Biochemist: This site mixes prolines and other nonpolar side chains with glutamates, mostly on loops. How does a nanobody cover the greasy parts without stranding polar groups away from water? The target is a MIP18 family-like domain-containing protein from unclassified Candidatus Omnitrophota.

Target sequence: MGTQLTREDVIAVAKQCFDPEIPVNIWDLGLIYDIDIPSGSDDVHIKMSLTSKACPAAQQIPEMLRSKLKVSGKTREIKIDLVFDPVWTPERISAEGKKKLGLLEE

Starting nanobody: QVQLVESGGGLVQVGGSLRLSCVVSGSVSYLFLMGWYRQAPGKRREMVADIFTNGYTKYAGSVKGRFTISRDNAKKTSYLQMNNVKPEDTGVYYCRLISSDTYWGQGTQVTVSS

The two are predicted to dock like this:
Amino acid sequence: MGTQLTREDVIAVAKQCFDPEIPVNIWDLGLIYDIDIPSGSDDVHIKMSLTSKACPAAQQIPEMLRSKLKVSGKTREIKIDLVFDPVWTPERISAEGKKKLGLLEE
Amino acid sequence: QVQLVESGGGLVQVGGSLRLSCVVSGSVSYLFLMGWYRQAPGKRREMVADIFTNGYTKYAGSVKGRFTISRDNAKKTSYLQMNNVKPEDTGVYYCRLISSDTYWGQGTQVTVSS
Repeated sequence: MGTQLTREDVIAVAKQCFDPEIPVNIWDLGLIYDIDIPSGSDDVHIKMSLTSKACPAAQQIPEMLRSKLKVSGKTREIKIDLVFDPVWTPERISAEGKKKLGLLEE
Repeated sequence: QVQLVESGGGLVQVGGSLRLSCVVSGSVSYLFLMGWYRQAPGKRREMVADIFTNGYTKYAGSVKGRFTISRDNAKKTSYLQMNNVKPEDTGVYYCRLISSDTYWGQGTQVTVSS
């Protein structure tokens, strides 16, 4: 007997998903644009992007996220929209992601 | 094995121009971030310019408007066009690649003389 996923549950799962070509999880890369979990629904709707349309992991990353959310047993349907508007920019990288990439300036 | 090879360094007169190139060799499937850093004697290595796979660029304030970073993904190469060079641009220029790991070149010397 599962409960509805929360926004925090989705974030925790996203932190376990890695772009195989960039040493930072997809949450800290800023790839998750929106998490919508309608009240009273077992559905999860996620908007996400990639660092580029040419990313070789373009299909693998959304499927990795979907698979890990499904294993939680807390949802009926997971819809992941891969979007490129707005275009991803490095400003979306979290402070933790920037630290791992050596991009923090002091 | 991934290697970064810089070229194009040398002596340039104040106000002149120089173009650096960095070629990535080896098995790398995604060139996420290519960049240029520099280090003058007795100073910290500092960022000069970065270019991300999607074309987004960042520049140090001291070079903005004078230097241009670009990349050719088919050739696995980044370029640093240095225009209107100043004495403070003197230093060793290092190419950097962020992919599955972080890679650095060995550096190329740029010397600005009057």

Structural biologist: The structures are computed rather than measured, as is every verdict on whether a mutation helps, harms or preserves binding. Numbering runs sequentially along each chain, without an antibody scheme. Each round mutates the running best, initially the starting nanobody, and is compared with it.

Biochemist: What does F52P do in the binder's CDR2 loop?

Structural biologist: It gives a far poorer predicted binder. F52 lies against target W88 and P90, and with proline there is no reliable pose. Losing the ring probably removes important packing, and proline may also distort the loop.

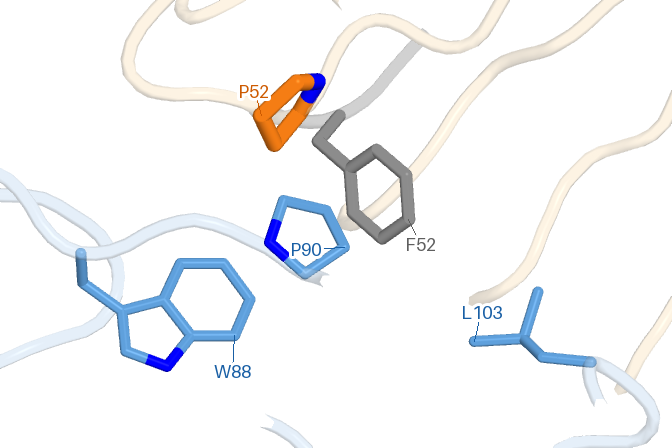
F52P beside target W88, P90 and L103, with the old side chain gray, the new one orange and target residues blue. These views use one predicted model apiece and draw its polar contacts as dashes; the discussion ignores those that don't recur across predictions.

Biochemist: And F52R?

Structural biologist: That is far less likely to bind, by the model, which cannot place it with confidence. Arginine is large, but a flexible, charged side chain is presumably a poor substitute for phenylalanine against target W88 and P90.

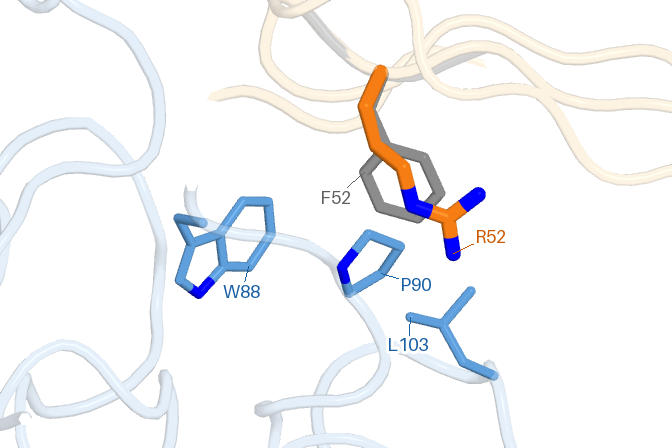
F52R laid onto the earlier design's pose, with target W88, P90 and L103.

Biochemist: What about Y30E+F32S in CDR1?

Structural biologist: The pair is predicted to impair binding severely. Y30 touches target E21, I22, C55 and P56 and hydrogen-bonds to target T51, while F32 meets target I22, T51 and W88. Without those rings, no convincing complex emerges. Lost packing or an acid near target E21 could be responsible, but this round cannot separate the mutations.

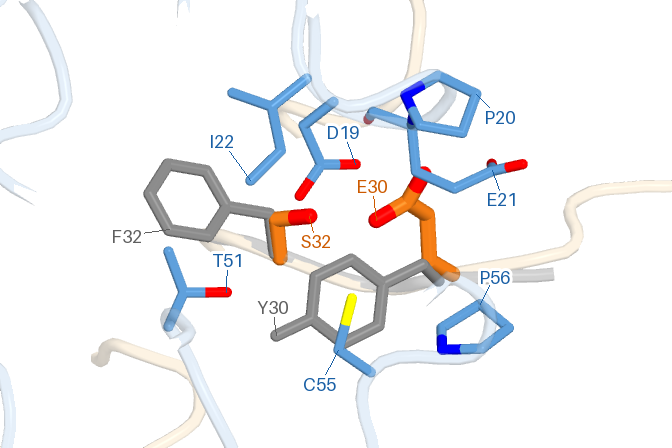
Y30E+F32S laid onto the earlier design's pose, with target E21, I22, T51, C55 and P56.

Biochemist: How does S99M in CDR3 fare?

Structural biologist: Predicted binding hardly changes. Methionine, like serine, only grazes target E21, I22 and P23, so its extra bulk seems to find little use. Binder Y56 gains packing against target E91, but the mutation is not kept.

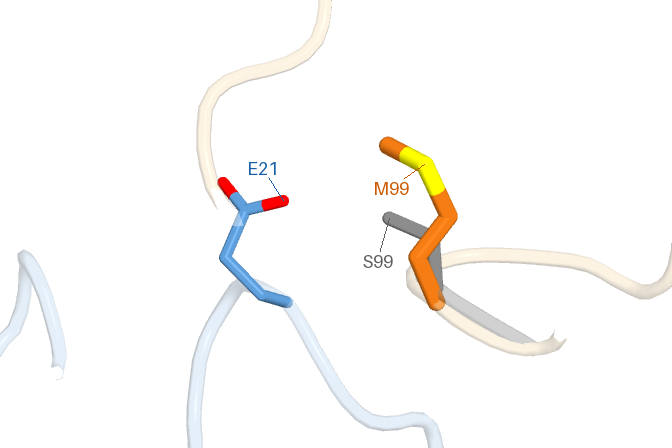
S99M beside target E21.

Biochemist: What happens with Y30F+Y56I?

Structural biologist: It is about level with the running best and is not adopted. F30 still meets target E21, I22 and C55, but loses the contact with target P56 and the hydrogen bond to target T51. In CDR2, I56 keeps tyrosine's packing on target T89 and P90 without its bond to target E91. Those bonds appear dispensable, although a new contact between binder T53 and target T51 may compensate.

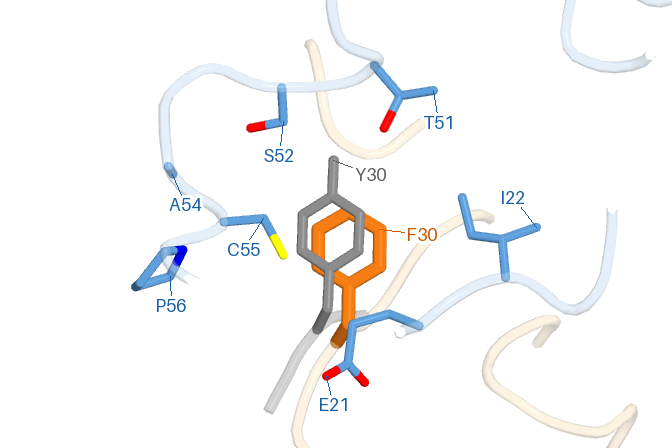
Y30F among target E21, I22, T51, C55 and P56.

Biochemist: And F32N?

Structural biologist: It is far inferior by the score, with no dependable pose. A small polar amide probably cannot replace the ring's nonpolar surface among target I22, T51 and W88.

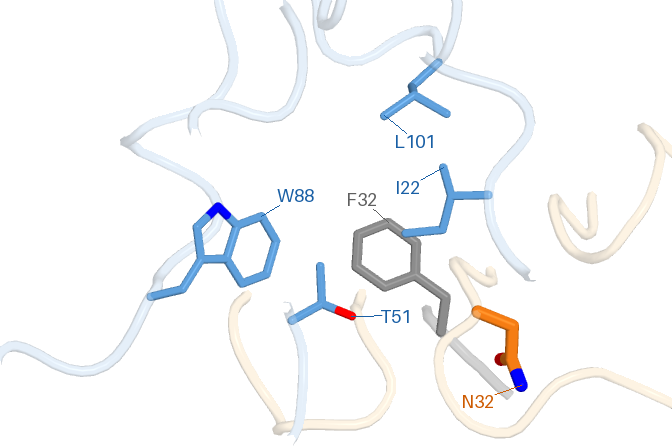
F32N with target I22, T51, W88 and L101.

Biochemist: What does R96N do, at the base of CDR3?

Structural biologist: It makes a much poorer predicted binder. R96 only brushes target L101, G102 and L103, yet asparagine holds no consistent contact, the nanobody shifts, and binder Y56 loses its packing on target T89. Such light contacts do not explain so large a loss. Arginine may help set the loop's shape or the docking angle.

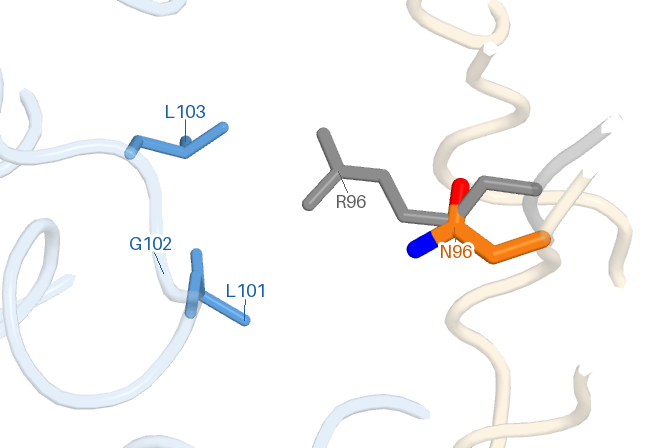
R96N near target L101, G102 and L103.

Biochemist: What about F32S alone?

Structural biologist: By the model, it is far less likely to bind. The complex becomes uncertain, presumably because serine leaves a gap beside target I22, T51 and W88. This mutation is therefore damaging without Y30E, whose own effect remains unknown.

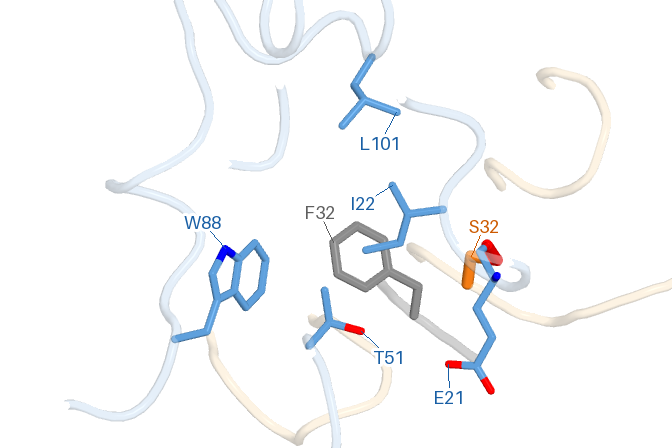
F32S with target E21, I22, T51, W88 and L101.

Biochemist: How does F52L compare?

Structural biologist: It is predicted to impair binding, though less than proline or arginine. Leucine still rests against target W88 and P90. I infer that nonpolar character preserves the pose, while a broad, flat ring fits those residues better.

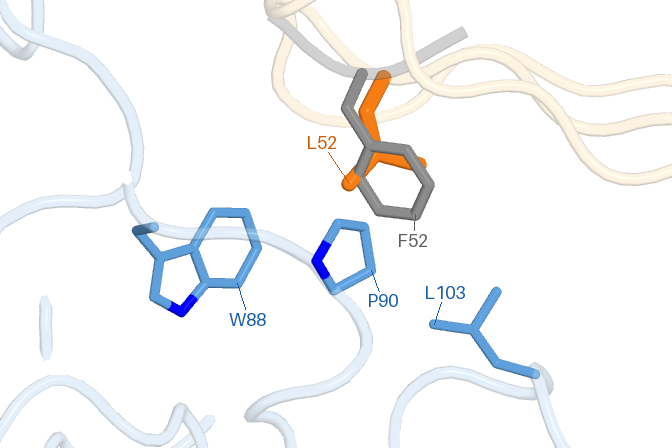
F52L beside target W88, P90 and L103.

Biochemist: And F32H?

Structural biologist: That is a far poorer predicted binder, and its placement is unreliable. Histidine is aromatic, but smaller and more polar than phenylalanine. Its nitrogens may be costly to bury against target I22 and W88, so a ring alone seems insufficient.

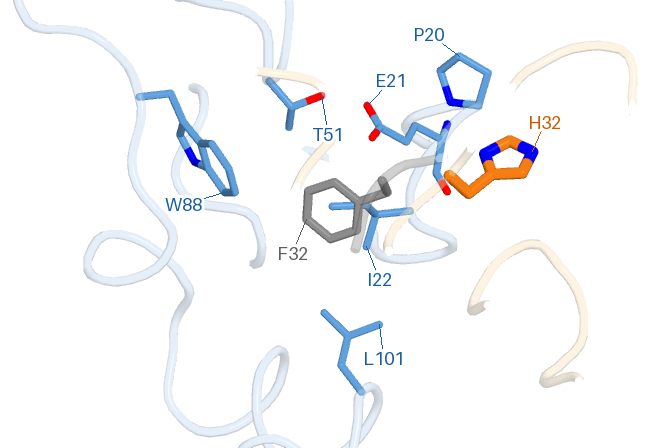
F32H among target E21, I22, T51, W88 and L101.

Biochemist: What comes of Y30W+Y56Q?

Structural biologist: The pair is inferior by the score. W30 retains target E21, C55 and P56 and reaches target S52 and A54, but gives up target I22 and the bond to target T51. Q56 stays on target T89 and P90, trading the bond to target E91 for one to the backbone of target W88. Binder R44 also gains a salt bridge with target E106. New contacts need not mean a better fit, and neither mutation can be blamed alone.

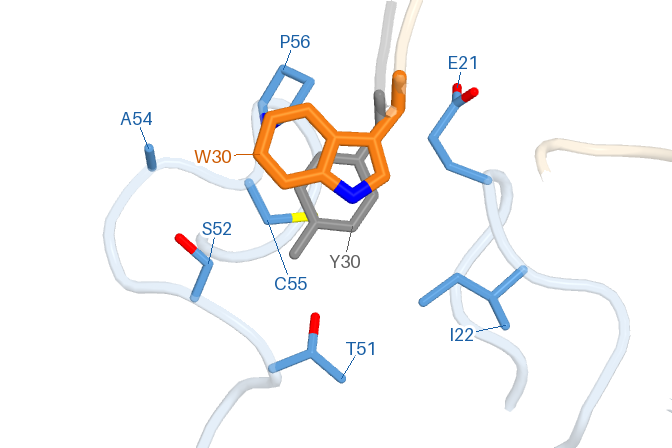
Y30W with target E21, I22, T51, S52, A54, C55 and P56.

Biochemist: What does S100P do in CDR3?

Structural biologist: It leaves predicted binding much the same, so the starting nanobody remains the running best. Proline, which has no backbone NH, loses serine's backbone hydrogen bond with target E21 but lies against target E21 and I22. Binder F32 gains target L101 and binder Y56 packs against target E91, while binder Y30 loses target I22. These changes may cancel.

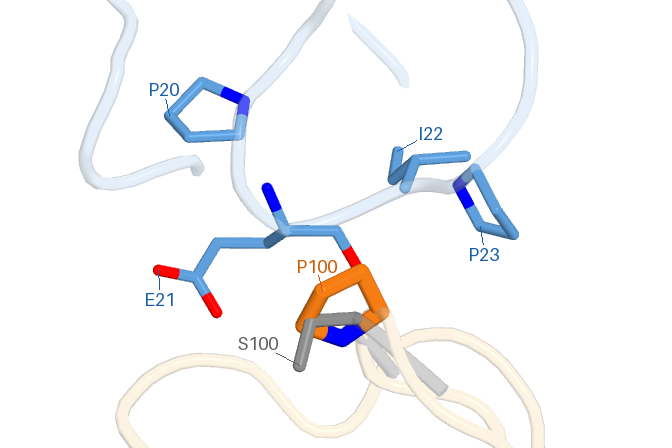
S100P beside target P20, E21, I22 and P23.

Biochemist: And S100R?

Structural biologist: It is predicted to improve binding and becomes the running best. Arginine preserves serine's packing and backbone bond with target E21, then adds a salt bridge to that glutamate and a hydrogen bond to the backbone of target P20. A long, positive hydrogen-bond donor plausibly suits this acidic loop.

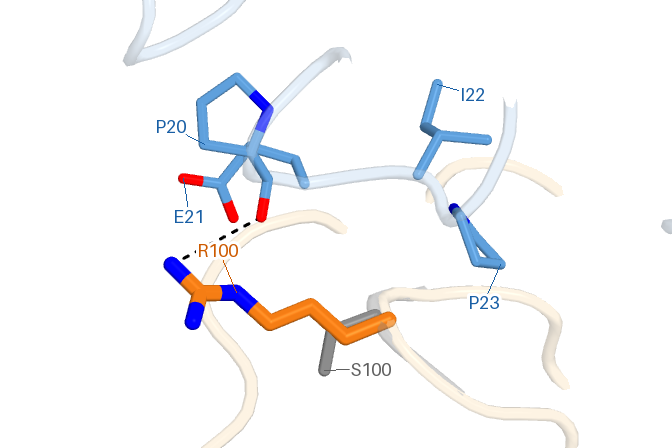
S100R beside target P20, E21, I22 and P23.

Biochemist: From there, what does R100W do?

Structural biologist: The score is about even, and arginine stays. Tryptophan keeps the backbone bond with target E21 and spreads across target P20 through P23, while binder N54 gains contact with target S52. Broader packing seems to offset the loss of arginine's polar interactions.

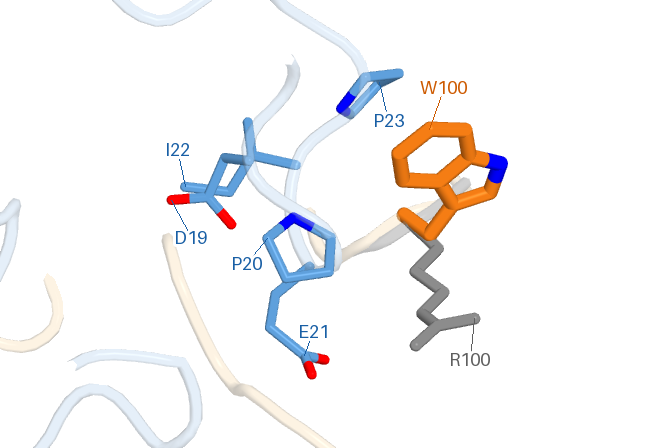
R100W with target D19, P20, E21, I22 and P23.

Biochemist: How about F32L?

Structural biologist: It is a comparable predicted binder, though not carried forward. Leucine keeps target I22 and T51 but loses target W88. Binder N54 gains a bond to the backbone of target T51 and contact with target S52, and binder I98 reaches target L103. Set beside asparagine, serine and histidine, this suggests that position 32 needs nonpolar bulk more than aromaticity.

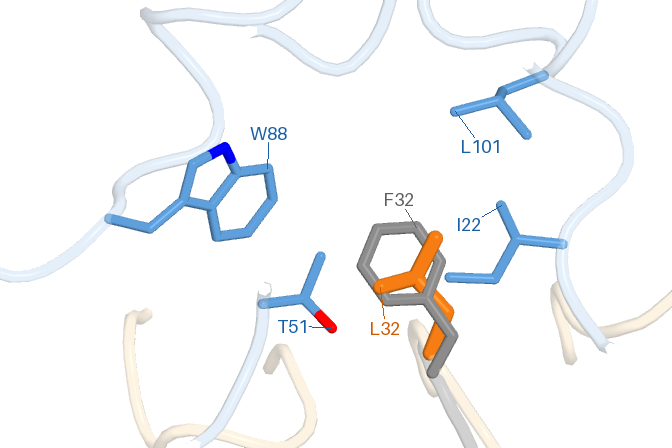
F32L with target I22, T51, W88 and L101.

Biochemist: And R100M?

Structural biologist: By the model, it is about as likely to bind, so R100 remains. Methionine holds the backbone bond with target E21 and lies along target E21, I22 and P23, while binder F52 loses contact with target L103. Again, packing appears able to stand in for charge.

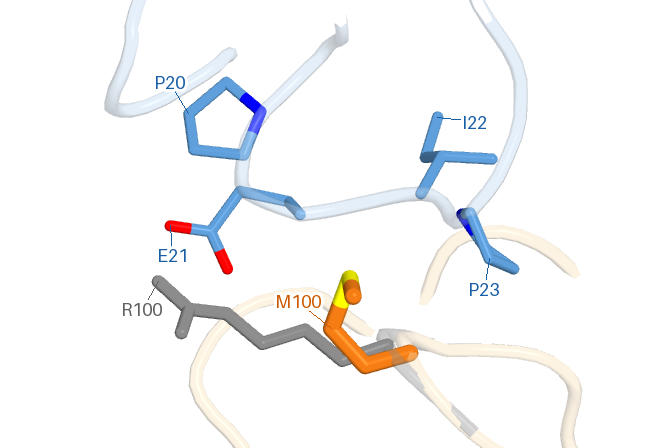
R100M beside target P20, E21, I22 and P23.

Biochemist: What is the effect of S99D?

Structural biologist: Predicted binding is essentially unchanged, and serine is retained. Aspartate brings a negative charge close to target E21, where serine makes only glancing contact. Water may screen the repulsion, or new packing by binder Y30 and N54 against target S52 may balance it.

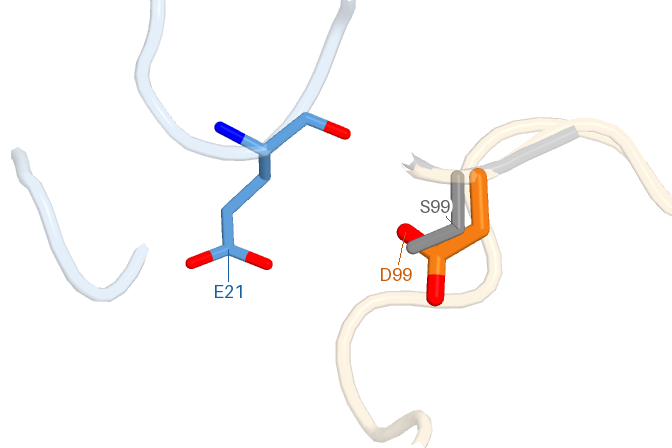
S99D beside target E21.

Biochemist: What about T53D in CDR2?

Structural biologist: That is a better predicted binder, and it joins S100R in the running best. Threonine scarcely reaches target T51 and S52, whereas aspartate packs against both and hydrogen-bonds to target T51. Binder N54 also bonds to the backbone of target T51 and meets target S52. Binder Y30 gives up its bond to target T51 and its packing on target I22 and P56. A closer polar fit in CDR2 seems to outweigh those losses.

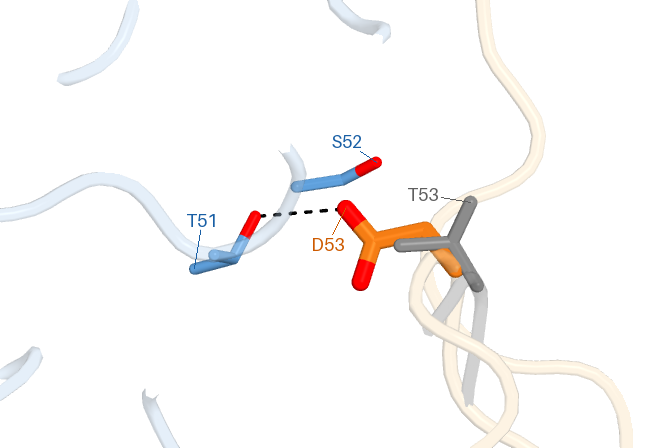
T53D with target T51 and S52.

Biochemist: How does S29N+I98V fare?

Structural biologist: The pair is superior by the score and is kept. In CDR1, N29 rests against target E21 where serine made a hydrogen bond. In CDR3, V98 meets target P23 where isoleucine met target L101. Binder F32 now touches target L101, the binder's framework residue Y37 bonds to the backbone of target G102, and binder R96 moves its hydrogen bond from the backbone of target G102 to that of target L101. The smaller valine may let this region settle, but neither mutation is tested alone.

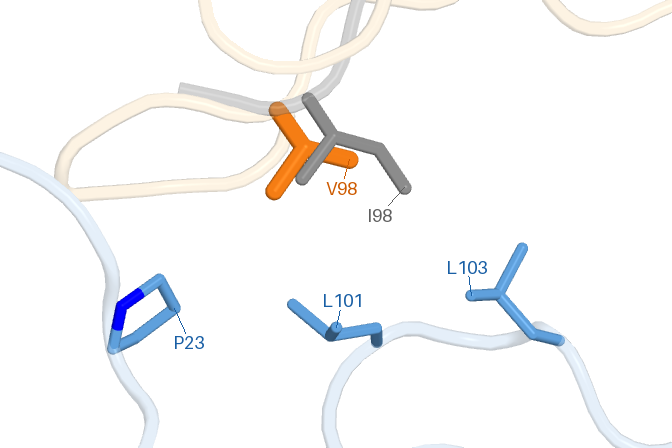
I98V with target P23, L101 and L103.

Biochemist: Which design is best overall?

Structural biologist: The one carrying S29N+T53D+I98V+S100R. It is a far better predicted binder than the start, with a confidently modelled interface.

Its sequence: QVQLVESGGGLVQVGGSLRLSCVVSGSVNYLFLMGWYRQAPGKRREMVADIFDNGYTKYAGSVKGRFTISRDNAKKTSYLQMNNVKPEDTGVYYCRLVSRDTYWGQGTQVTVSS

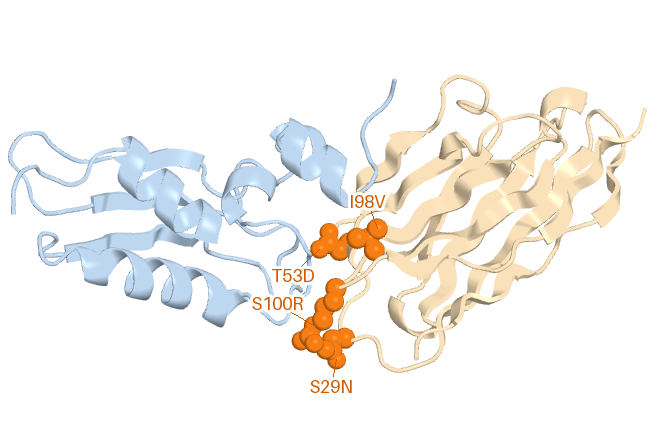
The whole final complex, with the target pale blue, the binder pale orange and side chains that differ from the start as orange spheres.

Biochemist: So what does this target want from a binder?

Structural biologist: The predictions favor nonpolar anchors at binder positions 32 and 52, around target W88. Phenylalanine or leucine serves at 32, while phenylalanine is the best of those tried at 52. Binder Y30 and Y56 extend the packing, and tolerate a joint change to phenylalanine and isoleucine.

Around these anchors, the favored design has D53 and N54 bonding to the target's T51 region, and Y37 and R96 bonding to the target's backbone at G102 and L101. Binder position 100 suits a large side chain along the target's E21 loop, either arginine for polar contacts or tryptophan or methionine for packing. Binder N29 and V98 are favored as a pair, and position 99 shows little preference.

The predictions argue against small or polar residues at 32, proline or arginine at 52, asparagine at 96 and, less strongly, F52L or the combination Y30W+Y56Q.